# A nanobody against a Runella response regulator

A protein surface that mixes exposed leucines with charged and amide side chains poses a double problem: a partner must cover the hydrocarbon without stranding polar groups that water would otherwise satisfy. The largely helical site studied here, on a response regulator from Runella, was such a surface.

Target sequence: MKNEKVNIFYIDDDADDRMLFEEALAEVDKSIALTALEDADELLYILDNPPPVPYLIFVDLNMPRKNGYQLLKEIKSNQSFRRFPVLILTTSAEEEAIENARLLGANAFITKPSNFASLKAILNKCLKLDWNIASPHGFVIGAN

Starting nanobody: EVQLVESGGGLVQAGGSLRLSCVASGIFFDDDFLAWYRQPPGNERDWVATIGEDGSVYADSVKGRFTVSRDNAKNTLYLQMNSLEPEDTATYYCWDFDYEIWGQGTLVTVSS

Every structure and binding outcome below came from computation rather than experiment. Residues are numbered sequentially along each chain, not by an antibody scheme.

In the starting model, the nanobody's F33, T50 and V57 gathered around the target's L103, with T50 also hydrogen-bonded to target N100. On either side, binder D31 and D98 paired with target K73, while framework Y37 and W47 lay against the target's glutamates. Each round made replacements in the nanobody and compared the result with the incumbent, the best design so far.

## CDR2 and the target's L103

After G52R, G55A and A59M in round 1, predicted affinity was far lower. Both CDR2 glycines had grazed target L103, and A59 had grazed target E95. The variant had no reliable pose, leaving the responsible replacement unidentified.

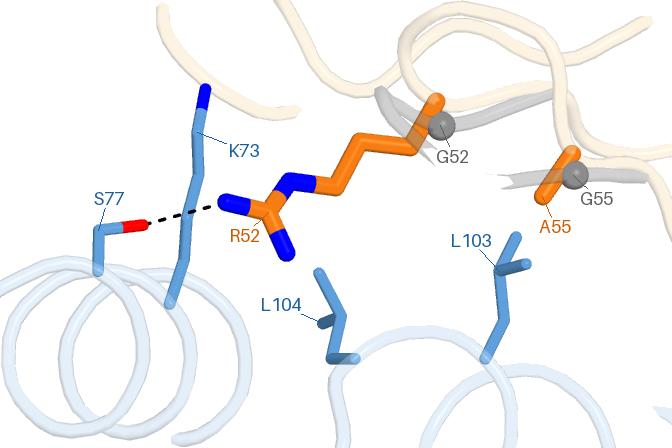
G52R and G55A near target K73, S77, L103 and L104, with old side chains gray, new ones orange and target residues blue. In every panel, a dashed line is a polar contact in that particular model; the text counts only contacts that most of the models share.

In round 2, T50P sharply lowered predicted affinity. The threonine had hydrogen-bonded to target N100 and packed against both N100 and L103. Proline lacks a hydroxyl and constrains the backbone, either of which might explain why no credible pose emerged.

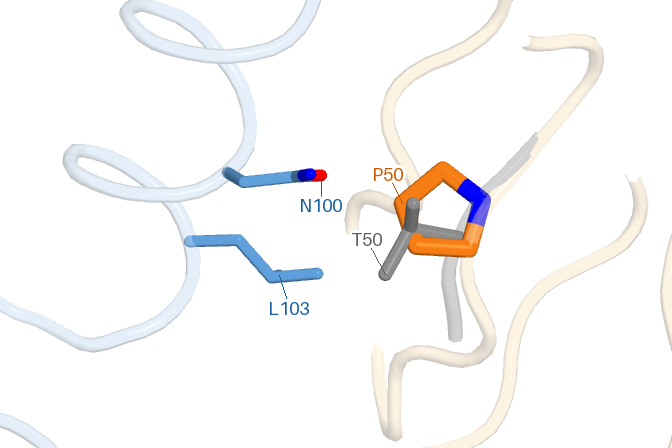
T50P laid onto the earlier pose, with target N100 and L103.

Round 3's G52I was roughly neutral for predicted affinity. Isoleucine packed against target L103, which glycine had only brushed, but the binder's F33 lost its contact with that leucine. One hydrophobic contact seemed to have been traded for another.

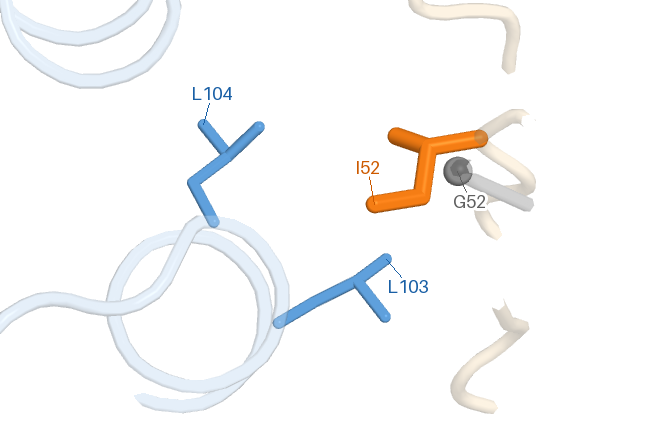
G52I beside target L103 and L104.

After V57K and A59R in round 4, modelled affinity was much lower, and the binder could not be placed with confidence. V57 had rested against target E99 and L103, and A59 at the edge of target E95. Nearby glutamates did not make the added positive charges useful, perhaps because the valine's compact packing mattered more.

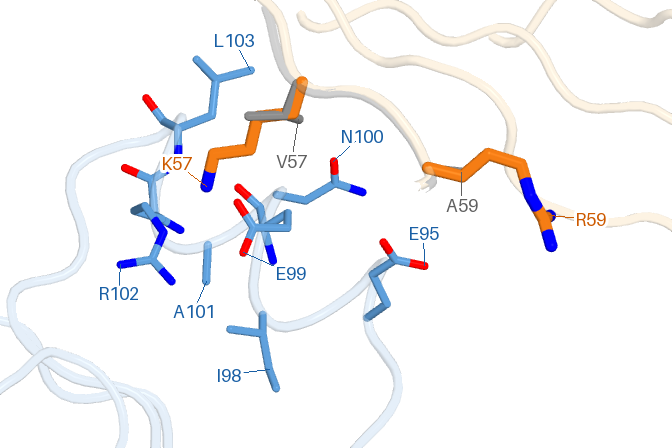
V57K and A59R laid onto the earlier pose, with target E95 and I98 through L103.

## CDR3 and the target's Y69, Q70 and K73

Round 5 combined V57K, D98S and E100K, which greatly reduced expected affinity and left no dependable pose. Besides changing V57, it removed the carboxylate of D98, which had paired with target K73, and reversed the charge of E100, which had hydrogen-bonded to target N67. Sharing V57K with the previous round made that replacement suspect, without isolating it.

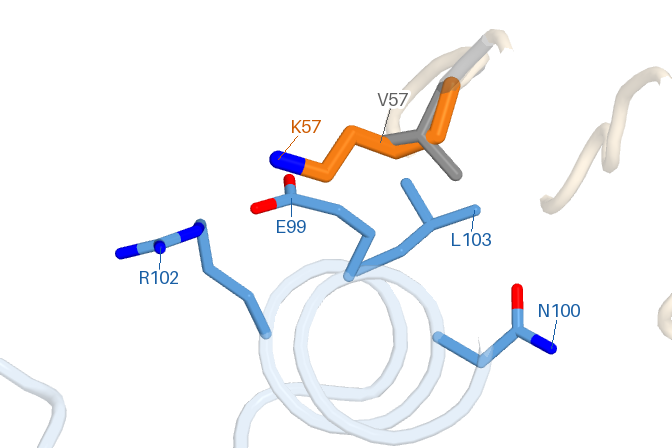
V57K laid onto the earlier pose, with target E99, N100, R102 and L103.

F97T, in round 6, was strongly affinity-reducing in the prediction. F97 had packed against target Y69 and hydrogen-bonded through its backbone to target Q70. The variant's placement was uncertain, but threonine was probably too short to fill the ring's space.

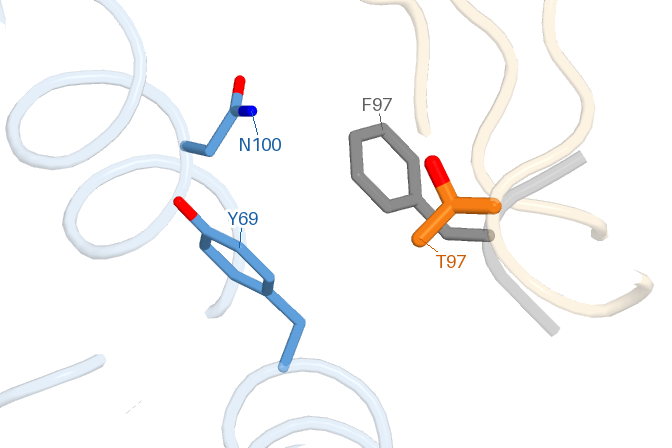
F97T with target Y69 and N100.

## Around the target's leucine pair

After G52Y and G55N in round 7, predicted affinity was higher, and this design became the incumbent. Y52 spread across target K73, L103 and L104, while N55 merely brushed L103, as glycine had. Binder F33 again lost L103. A broad ring can cover both leucines and the hydrocarbon stem of a lysine, making Y52 the likelier contributor, although neither replacement was tested alone.

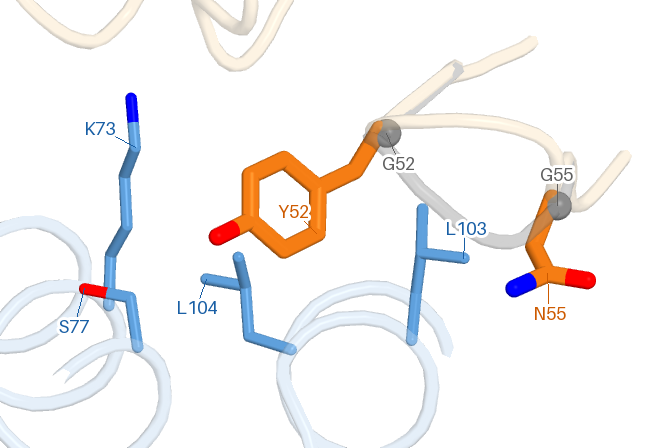
G52Y and G55N with target K73, S77, L103 and L104.

Round 8 added F33M, S56A and F97Y, which raised predicted affinity and were carried forward together. M33 kept the packing on target N100 and L104 but gave up F33's contact with target Y69. Position 56 still only grazed target L103. In place of F97's contacts with target Y69 and Q70, Y97 hydrogen-bonded to target E96 and N100. A hydroxyl plausibly suited those polar neighbours, but the gain belonged to the whole set.

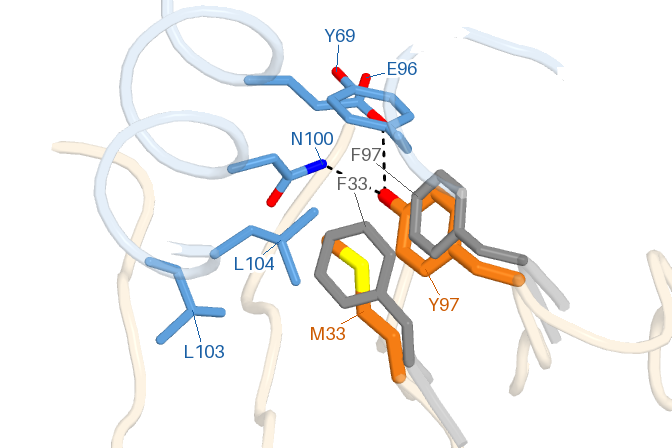
F33M and F97Y among target Y69, E96, N100, L103 and L104.

Round 9's Y52E, Y97M and D98E markedly weakened predicted binding. E52 still reached the target's leucines but lost K73, despite the opposite charge. M97 packed on target Y69 without the hydrogen bonds to E96 and N100, while E98 preserved the salt bridge to K73. The lost rings and a carboxylate beside leucines were both plausible costs.

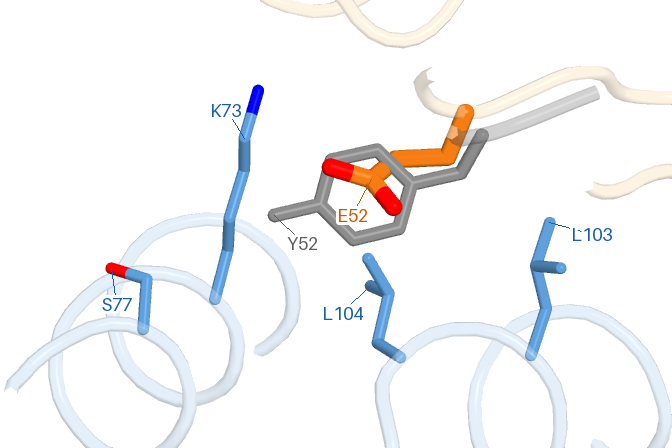
Y52E with target K73, S77, L103 and L104.

## The rim and the target's N100

After D32F and A56V in round 10, computed affinity was about the same, so the incumbent stayed. CDR1's D32 had brushed target K73, whereas F32 found no steady partner, and neighbouring D31 lost its backbone hydrogen bond to K73. V56 remained marginal to target L103. The extra hydrophobic bulk apparently found little to cover.

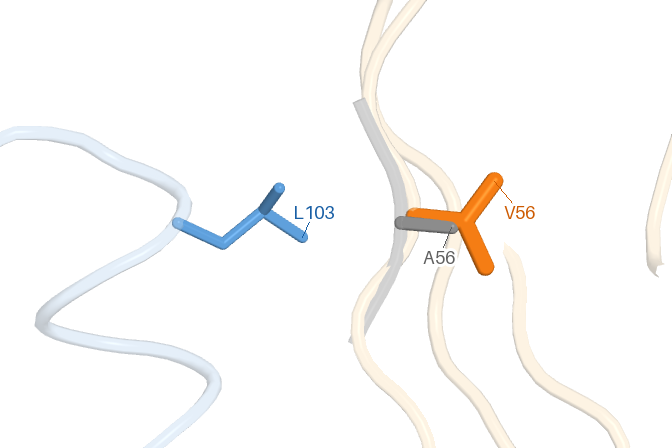
A56V beside target L103.

In round 11, T50H cut predicted affinity steeply, and no convincing pose remained. Histidine can form hydrogen bonds, but its ring was probably a poor fit where threonine had nestled against target N100 and L103.

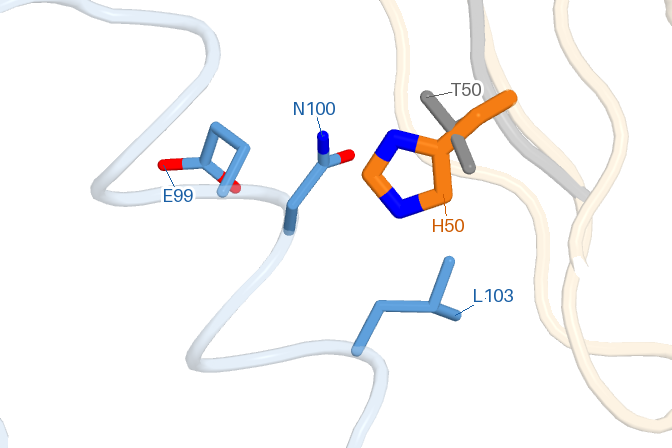
T50H laid onto the earlier pose, with target E99, N100 and L103.

D31Q, in round 12, was essentially neutral in the model and was not kept. In this incumbent D31 held target K73 through a backbone hydrogen bond, which glutamine retained, so the side-chain charge appeared dispensable.

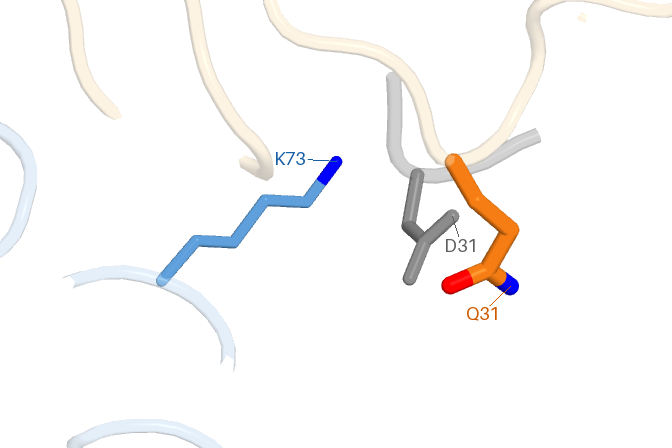
D31Q beside target K73.

After Y52F and A59R in round 13, expected affinity was little changed, and the incumbent stood. F52 covered target K73, L103 and L104 just as tyrosine had, suggesting that the ring mattered more than its hydroxyl. R59 only skimmed target E95. Its tolerance here pointed further toward V57K as the problem in round 4, though the background differed.

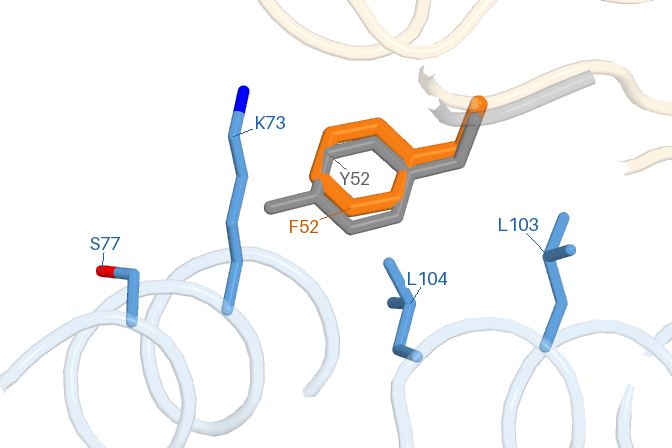
Y52F with target K73, S77, L103 and L104.

Round 14 introduced Y99N, which raised predicted affinity and gave a new incumbent. Neither side chain at this CDR3 position touched the target steadily, so the contacts did not explain the gain.

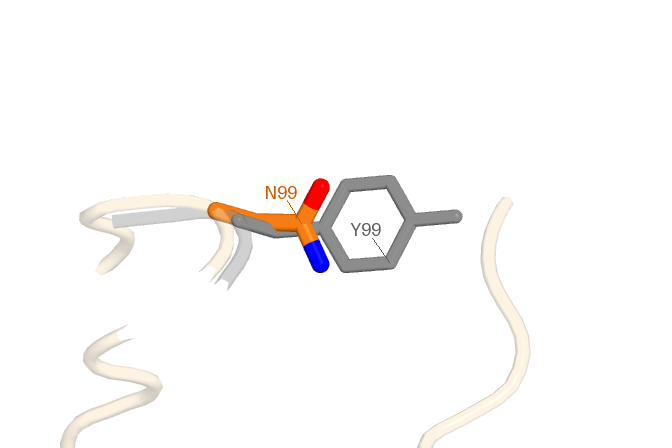
Y99N, with no target residue close enough to be drawn.

Round 15's T50D and A59N were strongly affinity-reducing in the prediction. The binder adopted a different pose, in which D50 formed a salt bridge with target K125 instead of engaging N100 and L103, and N59 had no steady contact. A carboxylate may have been unwelcome beside the leucine, and the new ion pair did not compensate.

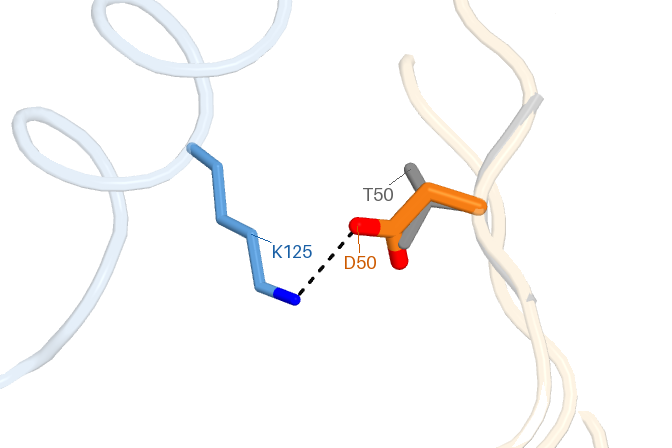
T50D with target K125, the old binder laid onto the new pose.

After T50V, I51L and A56E in round 16, predicted affinity was far lower, with no trustworthy pose. Valine kept threonine's shape but lacked the hydroxyl for target N100. Binder positions 51 and 56 had both grazed target L103, however, and their replacements could also have contributed.

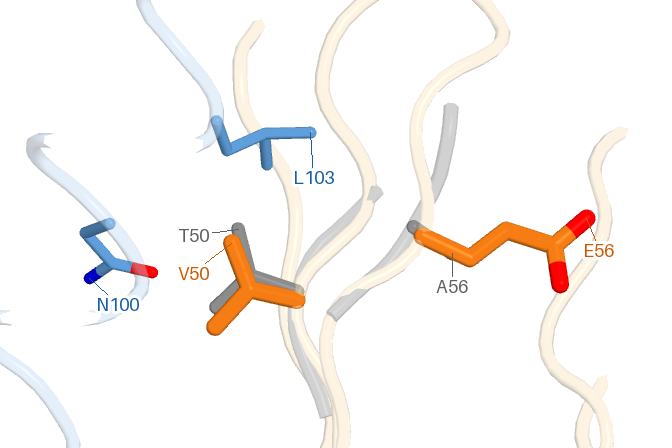
T50V and A56E laid onto the earlier pose, with target N100 and L103.

## The assembled interface

The best design was that of round 14, carrying F33M, G52Y, G55N, S56A, F97Y and Y99N. Its predicted binding was far better than the starting nanobody's, with a moderately confident interface.

Final nanobody: EVQLVESGGGLVQAGGSLRLSCVASGIFFDDDMLAWYRQPPGNERDWVATIYEDNAVYADSVKGRFTVSRDNAKNTLYLQMNSLEPEDTATYYCWDYDNEIWGQGTLVTVSS

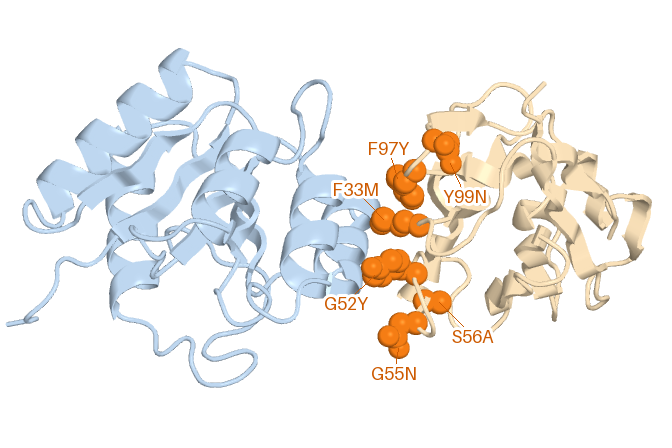
The final complex, with the target pale blue, the binder pale orange and side chains that differ from the start as orange spheres.

The predictions favored nonpolar cover for the target's leucines, with polar groups placed precisely beside it. On the binder, that meant an aromatic ring at 52 across target K73, L103 and L104, supported by M33 and V57. It also meant a small, hydroxyl-bearing threonine at 50 for target N100, and tyrosine at 97, which in the final model packed on target Y69 while hydrogen-bonding to E96 and N100. Binder D31 and D98 paired with target K73, though D31 tolerated glutamine. Framework Y37, W47 and D60 met the target's glutamates but were never varied, and asparagine was preferred to tyrosine at 99 for unexplained reasons.

The predictions argued against replacing T50 or shrinking the ring at 97 and, less directly because other replacements accompanied them, against charges at 52 or 57. Extra hydrophobic bulk at the rim brought no predicted benefit.